# Mutating a minibinder against a fungal profilin

The target was profilin, a small actin-binding protein, from a fungus of the class Dothideomycetes. The site lay across several of its strands and the neighboring loops and helices, and the binder was a helical protein of 87 residues. All structures and binding outcomes described here were computed, and none was measured.

Target sequence: MSWQAYIDSSLVGTGYIDSAAIFSVDGKDDWAHATNFKISPEEMQVIVGSFTKSSDVLAGGFKVNAVKYMAISTPDSETNPGVLMGRSGKEGFVVAKTTQALILAHHPETVMTPQCVDVVEKLAKYLKDLGY

Starting binder sequence: QQRRRGRLTPEELRRNRELSARLQELFTELEEVLEKGPRQADLDELEQKLDEVEPLFDPNEPGNKNLKSQIKSFRRIIELHREALSQ

Backbone model:
């Protein structure tokens, strides 16, 4: 299955996610993304940094396509390890780390963040089981 | 037993929805306070509101894991901004 097929079927195609991307785990290589997904290298590096030090995103949030999200759960969480959750109003953004990848997903206000997290975590586990 | 090995009862589902909604409202207030430049009194008021919500939360109930993480993040954000104000 191509990386774009994961975007189209396992993320956007679920109906809980309206924009998504899959990058290398260091955030430097774009493996696939939805047509409307945009992120700058500077924005990505803030997100990548949260997986080793969460205090910066807790204090200052993170941005995707110039939209600021307040971190409401960080990757050092015992309950959702390896997952960053952010909100901007009633919309949300979820990032999950696997062995080789980052899965990035946005949900609209009609979707609850836990629904998006469940979708993203399911794909993350599947990729980890494959060695990704 | 009303909980069948990790399934939530209708009452537990309603309670979790209500707690989640209350916590989302608190995050909205925190976002607004931080945008306007927080004062110590703003942070104290928000923490007091969180203190009123947290005892309603059961950390051992299966449906509450996301709430536990969010409550912890809320307090960590307040702490970081308090430290910034004391500098």
């Amino acid at each position: 299955m191509s990386w774009q097929a994961y975007i189209d079927s396992s993320l956007v195609g679920t109906g809980y996610i309206d924009s998504a991307a899959i990058f290398s785990v260091d955030g430097k290589d774009d493996w696939a993304h939805a047509t409307n997904f945009k992120i700058s290298p500077e924005e990505m590096q803030v997100i990548v940094g949260s997986f080793t030090k969460s205090s910066d995103v807790l204090a200052g949030g993170f941005k995707v396509n110039a939209v600021k999200y307040m971190a409401i759960s960080t990757p050092d969480s015992e309950t959702n390890p390896g997952v960053l959750m952010g909100r901007s109003g009633k919309e949300g953004f979820v990032v999950a780390k696997t062995t080789q990848a980052l899965i990035l997903a946005h949900h609209p206000e009609t979707v609850m963040t836990p629904q998006c997290v469940d979708v993203v975590e399911k794909l993350a586990k599947y990729l980890k089981d494959l060695g990704y | 037993q009303q909980r069948r090995r990790g399934r939530l009862t209708p009452e537990e589902l309603r309670r979790n929805r209500e707690l989640s909604a209350r916590l989302q409202e608190l995050f909205t207030e925190l976002e607004e306070v931080l945008e306007k430049g927080p004062r110590q009194a703003d942070l104290d008021e928000l923490e007091q509101k969180l203190d009123e919500v947290e005892p309603l939360f059961d950390p051992n109930e299966p449906g509450n894991k996301n709430l536990k993480s969010q409550i912890k993040s809320f307090r960590r954000i307040i702490e970081l901004h308090r430290e910034a104000l004391s500098q």

The starting binder met the target with its first and third helices. On helix 1, F27 and L30 lay against target M70, while Q24 and T28 hydrogen-bonded to target R87. Helix 3 ran from the target loop around S77 and T79, across target I72, to target L58. Each variant was made from the best design so far, and all mutations were in the binder.

## 1. F27V

F27V, applied to the starting design, yielded a far looser predicted binder. The binder's phenylalanine had rested against target M70, I72 and R87, whereas the valine variant could not be placed on the target with confidence.

An aromatic ring offers a broad surface to hydrophobic side chains and can also lie along an arginine. Valine is hydrophobic too, but was probably too short to span this patch. F27 was kept.

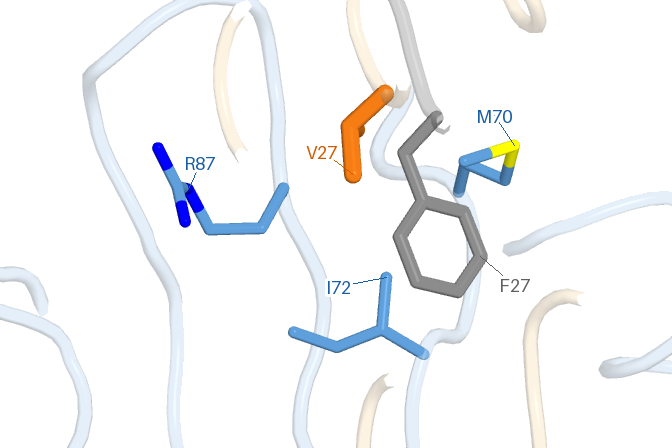
F27V beside target M70, I72 and R87, with the old side chain in gray, the new one in orange and target residues in blue. The close-ups each come from a single predicted structure, whose polar contacts are dashed; the text counts only contacts that most of the models share.

## 2. R5I and N16F

The predicted effect of R5I with N16F was favorable for binding. Neither original residue had held a steady contact with the target. I5, in the binder's N-terminal loop, now lay against target P114, Q115 and D118, with a backbone hydrogen bond to the last. F16, on helix 1, covered target M112 and P114.

Binder R17 and N66 also reached target M112 and M85, respectively, while binder Q24 lost its backbone hydrogen bond to target R87. Covering methionine and proline with nonpolar side chains plausibly explained the gain, though neither mutation was tested alone. Both were carried forward.

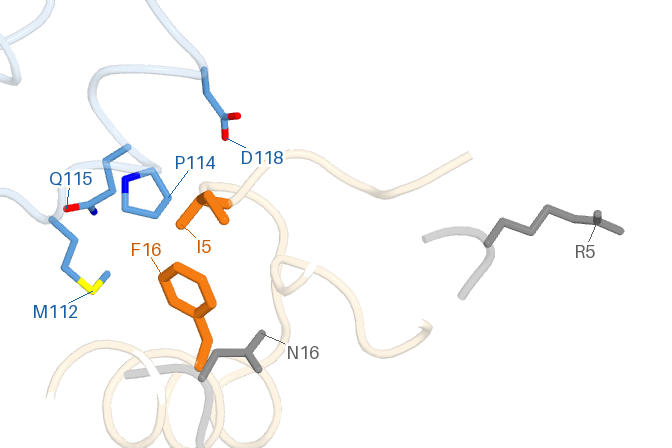
R5I and N16F near target M112, P114, Q115 and D118, with the old binder laid onto the new pose.

## 3. I77Y

The modelled binding outcome for I77Y, compared with the best design so far, was a gain. The isoleucine on helix 3 had touched target L58 and M70. Tyrosine preserved those contacts and added a hydrogen bond to the backbone of target A71, so it seemed to suit a hydrophobic patch with a polar group at its edge.

Elsewhere, binder E31 formed a salt bridge with target R87, binder S20 met target M112, and binder Q24 moved from target R87 to K90. These adjustments may also have contributed. I77Y was retained.

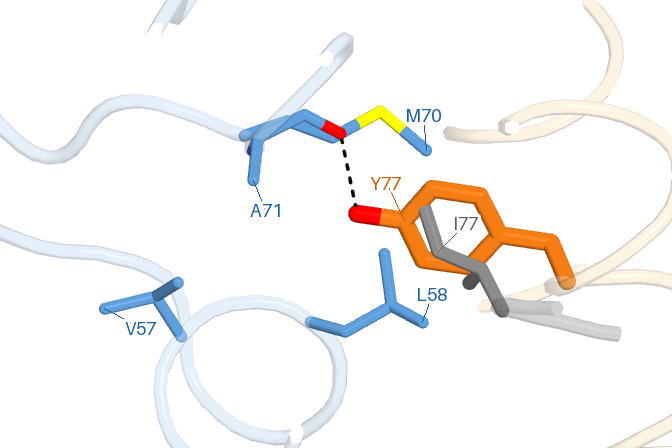
I77Y with target V57, L58, M70 and A71.

## 4. E31D

The E31D variant showed reduced predicted binding. Aspartate at this helix 1 position still touched target M70, but the salt bridge to target R87 disappeared, as did the packing of binder S73 against target I72.

Aspartate carries the same charge as glutamate on a side chain one carbon shorter, so the likely problem was reach. E31 stayed.

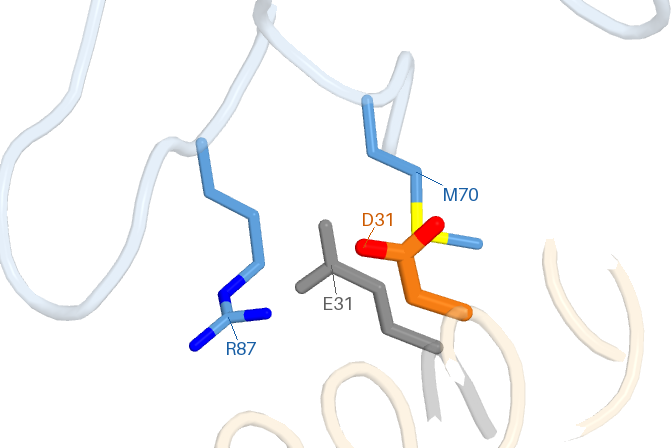
E31D with target M70 and R87.

## 5. R17V and S20A

R17V and S20A together yielded a looser binder in the prediction. Both original helix 1 residues had leaned on target M112. Alanine still did, but valine only grazed it. Binder F16 also lost target M112, and binder I5 came away from target P114 and Q115.

Shortening these side chains apparently loosened the surrounding patch, although the blame could not be assigned to either alone. The pair was dropped.

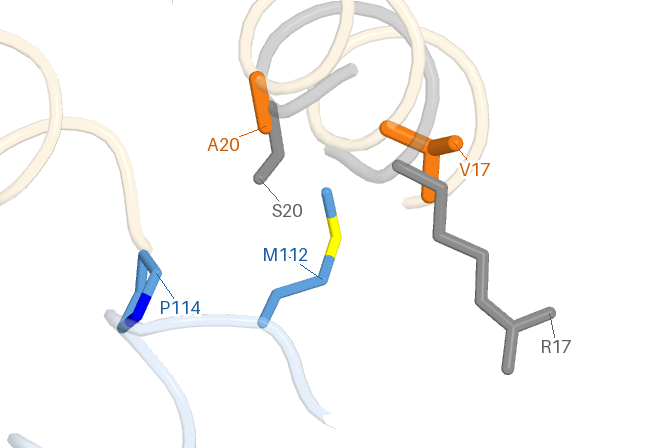
R17V and S20A with target M112 and P114.

## 6. S73T

For S73T, the computed effect on binding was favorable. The binder's serine, on helix 3, had touched target I72 and hydrogen-bonded to its backbone. Threonine did the same and also reached the target's own S73.

Threonine keeps a hydroxyl while adding a methyl group, which probably filled a little space against the target strand. S73T joined the best design so far.

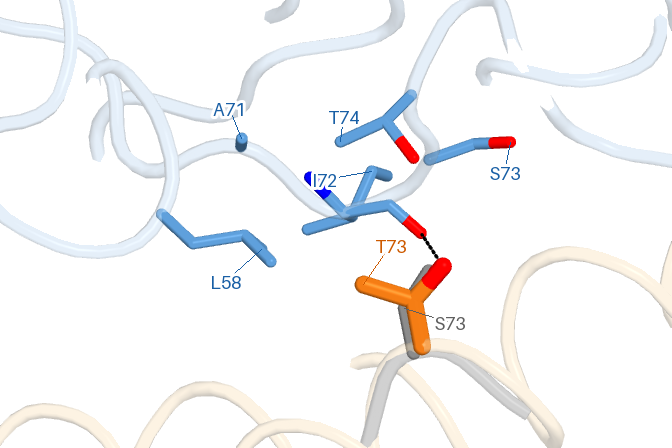
Binder S73T with target L58, A71, I72, S73 and T74.

## 7. K72E

Against the best design so far, K72E was a wash for predicted binding. The lysine on helix 3 had formed a salt bridge with target E78, whereas glutamate only brushed target S77, E78 and T79.

Meanwhile, binder K65 met target T79, and binder S69 gained a backbone hydrogen bond to that residue and a contact with target N80. These may have offset the lost bridge, or the bridge may have been worth little. K72E was not adopted from this variant.

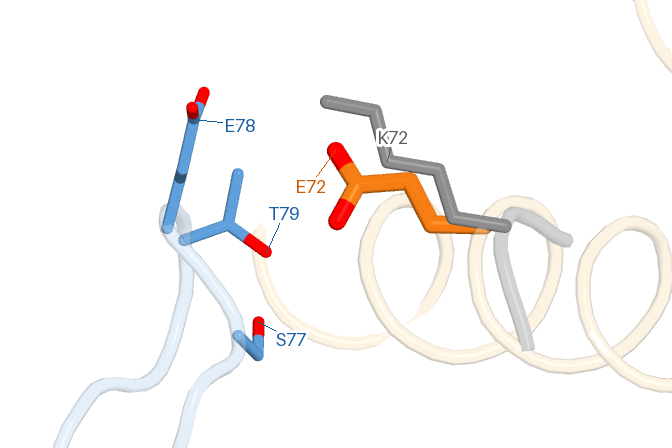
K72E with target S77, E78 and T79.

## 8. R4E, S69H, R76Y and Y77I

The variant combining R4E, S69H, R76Y and Y77I showed greatly reduced predicted binding. Binder position 4 traded a hydrogen bond to the backbone of target D118 for a salt bridge with target K122. Binder H69 kept a hydrogen bond to target S73 but lost the one to target N80. Binder Y76 still touched target L58, but lacked arginine's hydrogen bonds to target S54 and T74 and its salt bridge with target D76. Binder I77 held target M70 but let go of L58 and A71.

The pose shifted, and binder S20, K68 and K72 lost contacts too. Undoing the earlier tyrosine gain and removing the charge at position 76 were both plausible causes, but their shares could not be separated. None of the four was kept.

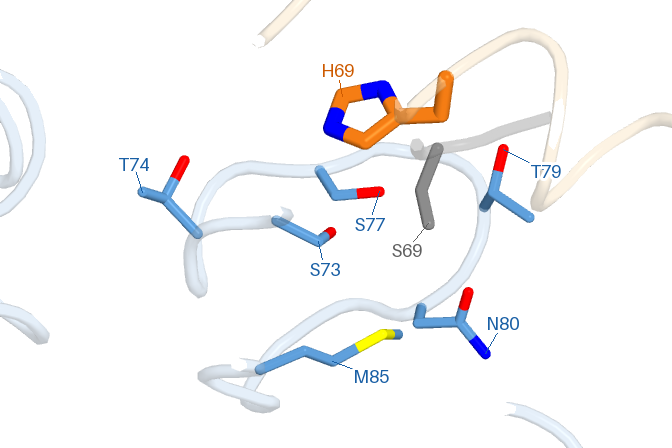
S69H with target S73, T74, S77, T79, N80 and M85.

## 9. E29R

E29R yielded a binder predicted to be about equivalent to the best design so far. Neither side chain at this helix 1 position steadily engaged the target, which probably explained why reversing the charge mattered so little.

Binder K65 and N66 picked up contacts with target T79 and N80, and binder L80 slipped off target L58, with no clear net effect. E29 remained.

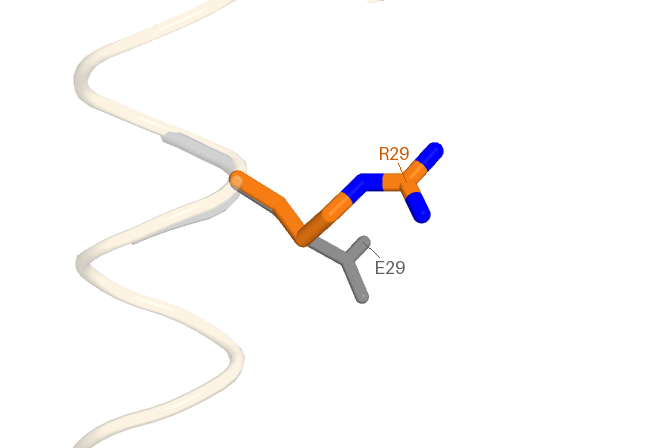
E29R, with no target residue close enough to be drawn.

## 10. F16W and S69L

The predicted effect of F16W with S69L was strongly unfavorable for binding. Tryptophan kept target M112 and P114 and added Q115, but binder R17 and S20 lost target M112, and binder Q24 lost target K90. Leucine lay against target S73, S77, T79 and N80, without serine's hydrogen bonds to target S73 and N80.

The larger ring may have displaced its neighbors, and leucine may have covered polar groups without offering them partners. Either could have driven the loss, and both were discarded.

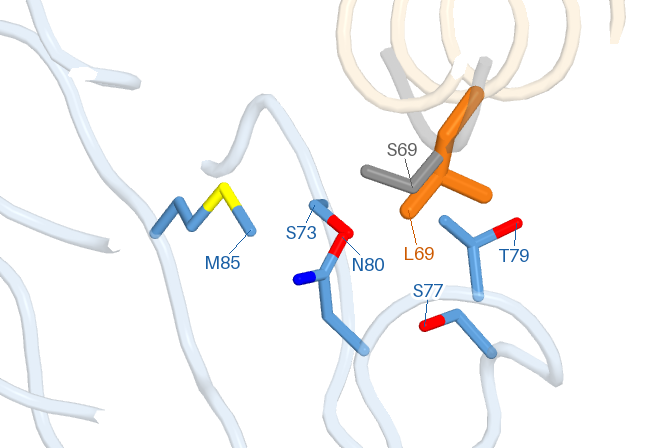
S69L with target S73, S77, T79, N80 and M85.

## 11. S20N, N66A, K72E and R76K

The computed binding outcome for S20N, N66A, K72E and R76K together was a gain. Binder N20 stayed on target M112. Binder A66 kept target P114 and added M85, nonpolar neighbors well suited to a methyl group. Binder E72 gave up the salt bridge with target E78 but hydrogen-bonded to target S77 and T79 and to the backbone of E78 and T79, despite the nearby like charge. Binder K76 retained only the salt bridge with target D76.

Binder K65 also gained target N80 and a salt bridge with target E121, and binder L67 reached target P114. In exchange, binder Q24 left target K90, and binder S69 and T73 lost hydrogen bonds to target N80 and the I72 backbone, respectively. K72E alone had been neutral, so the gain presumably came from the other mutations or the combination. All four were carried forward.

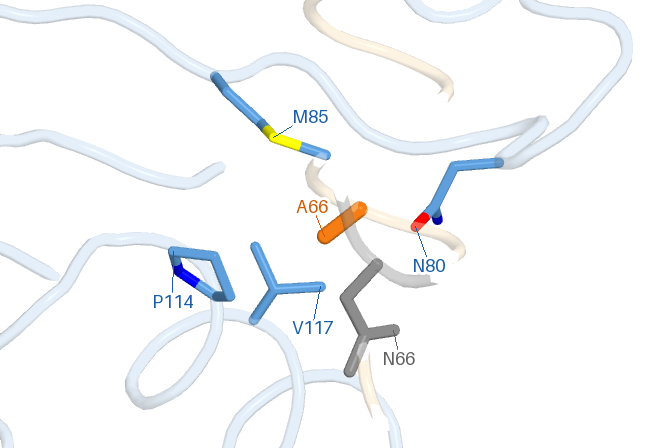
N66A with target N80, M85, P114 and V117.

## 12. K36A

The K36A variant showed essentially unchanged predicted binding. Neither lysine nor alanine at this helix 1 position made lasting contact with the target, so there was apparently little at the interface to lose. K36 was left in place.

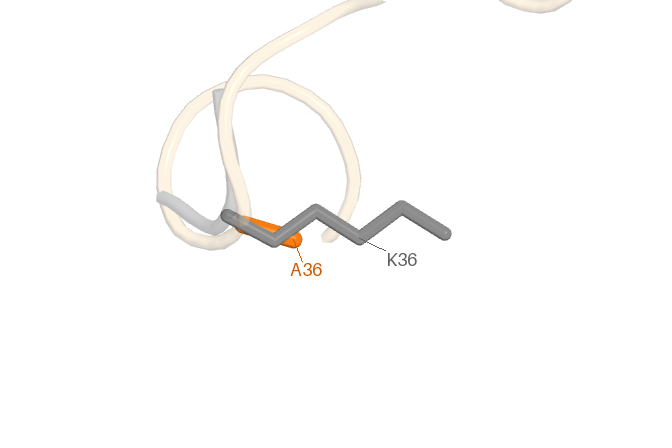
K36A, with no target residue near enough to be shown.

## 13. D42A and F57M

D42A and F57M yielded a modelled binder on a par with the best design so far. Position 42 sat on the binder's helix 2 and position 57 in a loop, and neither steadily touched the target before or after. That fit the neutral result, though it did not establish whether they mattered for folding. Neither mutation was kept.

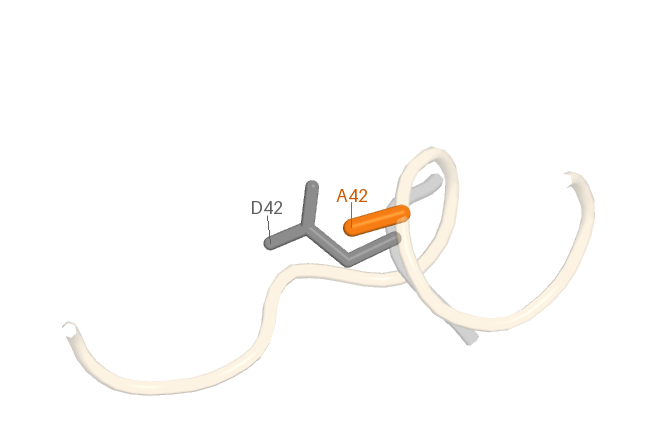
D42A, with no target residue within drawing distance.

## 14. S69A

For S69A, the predicted effect on binding was neutral. Serine had hydrogen-bonded to target S73 and S77, made a backbone hydrogen bond to target T79 and touched target N80. Alanine kept only the last contact, while binder E72 no longer sat close to the like charge of target E78.

Surface hydrogen bonds often contribute little because they replace bonds to water, and reduced repulsion may have covered any cost. S69 stayed.

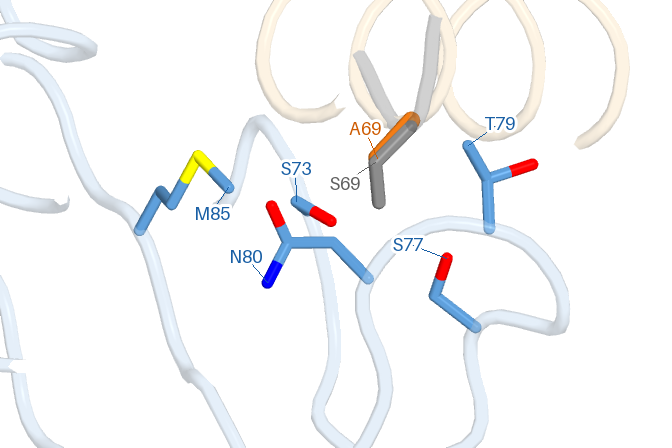
S69A with target S73, S77, T79, N80 and M85.

## 15. Q24E

The modelled binding outcome for Q24E was a wash. Glutamine on helix 1 had only skimmed target R87, and glutamate did no more, forming no salt bridge despite its complementary charge. Binder I5 lost target D118, and binder E72 eased away from target E78.

The new charge was probably too poorly placed to be useful. Q24 was retained.

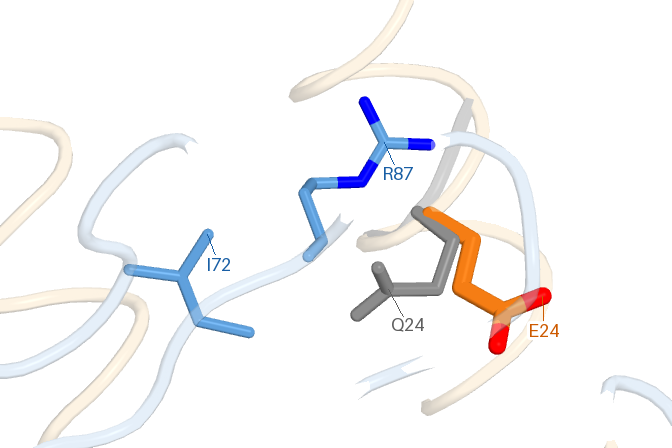
Q24E with target I72 and R87.

## 16. I5Y

The I5Y variant showed about the same predicted binding. Like isoleucine, tyrosine lay across target P114, Q115 and D118, and it added a hydrogen bond to the backbone of target P114. Next door, however, binder R4 lost contact with target K122.

The binder's loop seemed to accept either side chain, exchanging one interaction for another. I5 remained.

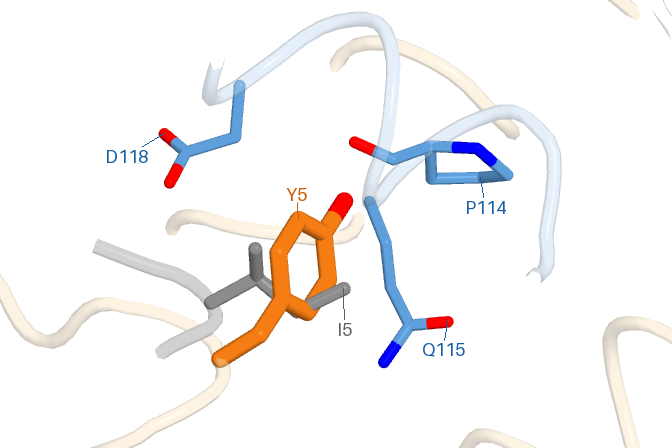
I5Y with target P114, Q115 and D118.

## 17. S69T and L80K

S69T with L80K yielded a binder expected to roughly match the best design so far. Threonine preserved the hydrogen bonds to target S73 and S77 and nestled against target S73, T79, N80 and M85, without the backbone bond to T79. Further along helix 3, lysine replaced leucine's packing against target L58 with glancing contacts to target S55, L58 and A59.

Binder Q24 and T73 regained backbone-mediated hydrogen bonds with target R87 and I72, but binder Q70 lost target M85, and binder E72 lost its bonds to target S77 and E78. Gains and losses may have cancelled, and neither mutation was adopted.

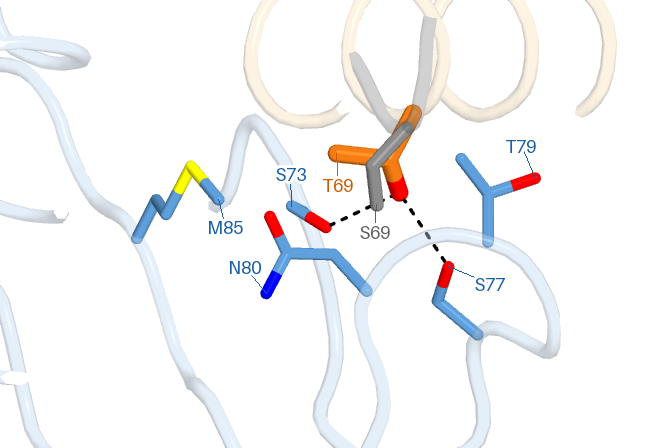
S69T with target S73, S77, T79, N80 and M85.

## What this target wants from a binder

Variant 11 was the best design overall, carrying R5I, N16F, S20N, N66A, K72E, S73T, R76K and I77Y. It was predicted to bind far better than the starting design, and its interface was modelled with confidence.

Final binder sequence: QQRRIGRLTPEELRRFRELNARLQELFTELEEVLEKGPRQADLDELEQKLDEVEPLFDPNEPGNKALKSQIETFRKYIELHREALSQ

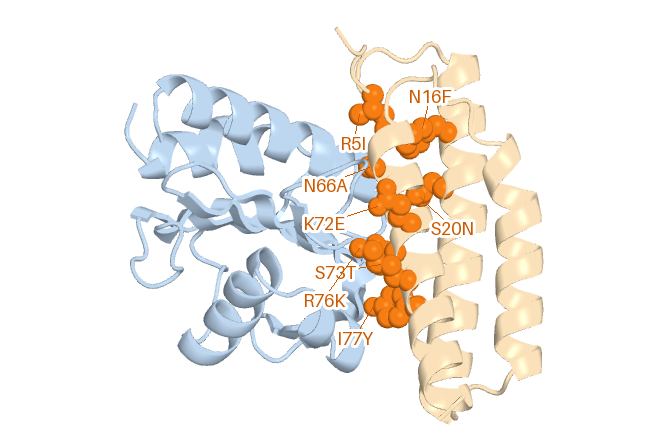
The final complex, with the target in pale blue, the binder in pale orange and side chains that differ from the start as orange spheres.

The predictions favored covering two hydrophobic patches. At target L58, M70 and I72, they preferred an aromatic ring at binder position 27, a tyrosine able to reach the target backbone at 77, and threonine over serine at 73. Alongside, binder position 31 did better with a glutamate long enough to pair with target R87. Each of these preferences was isolated by a single mutation.

At target M85, M112 and P114, the favored binder had isoleucine or tyrosine at 5, phenylalanine at 16, a long side chain at 17, asparagine at 20 and alanine at 66. Facing the polar target loop from D76 to N80, it had a small residue at 69, a hydrogen-bonding glutamate at 72 and a positive charge at 76. Most of this evidence came from combined mutations and was less certain.

The predictions argued against shortening binder F27 or E31 and, more tentatively, against trimming positions 17 and 20 together, adding bulk at 16 and 69, or removing the charge at 76. They offered no reward for the changes at binder positions 29, 36, 42 and 57, which lay outside the interface.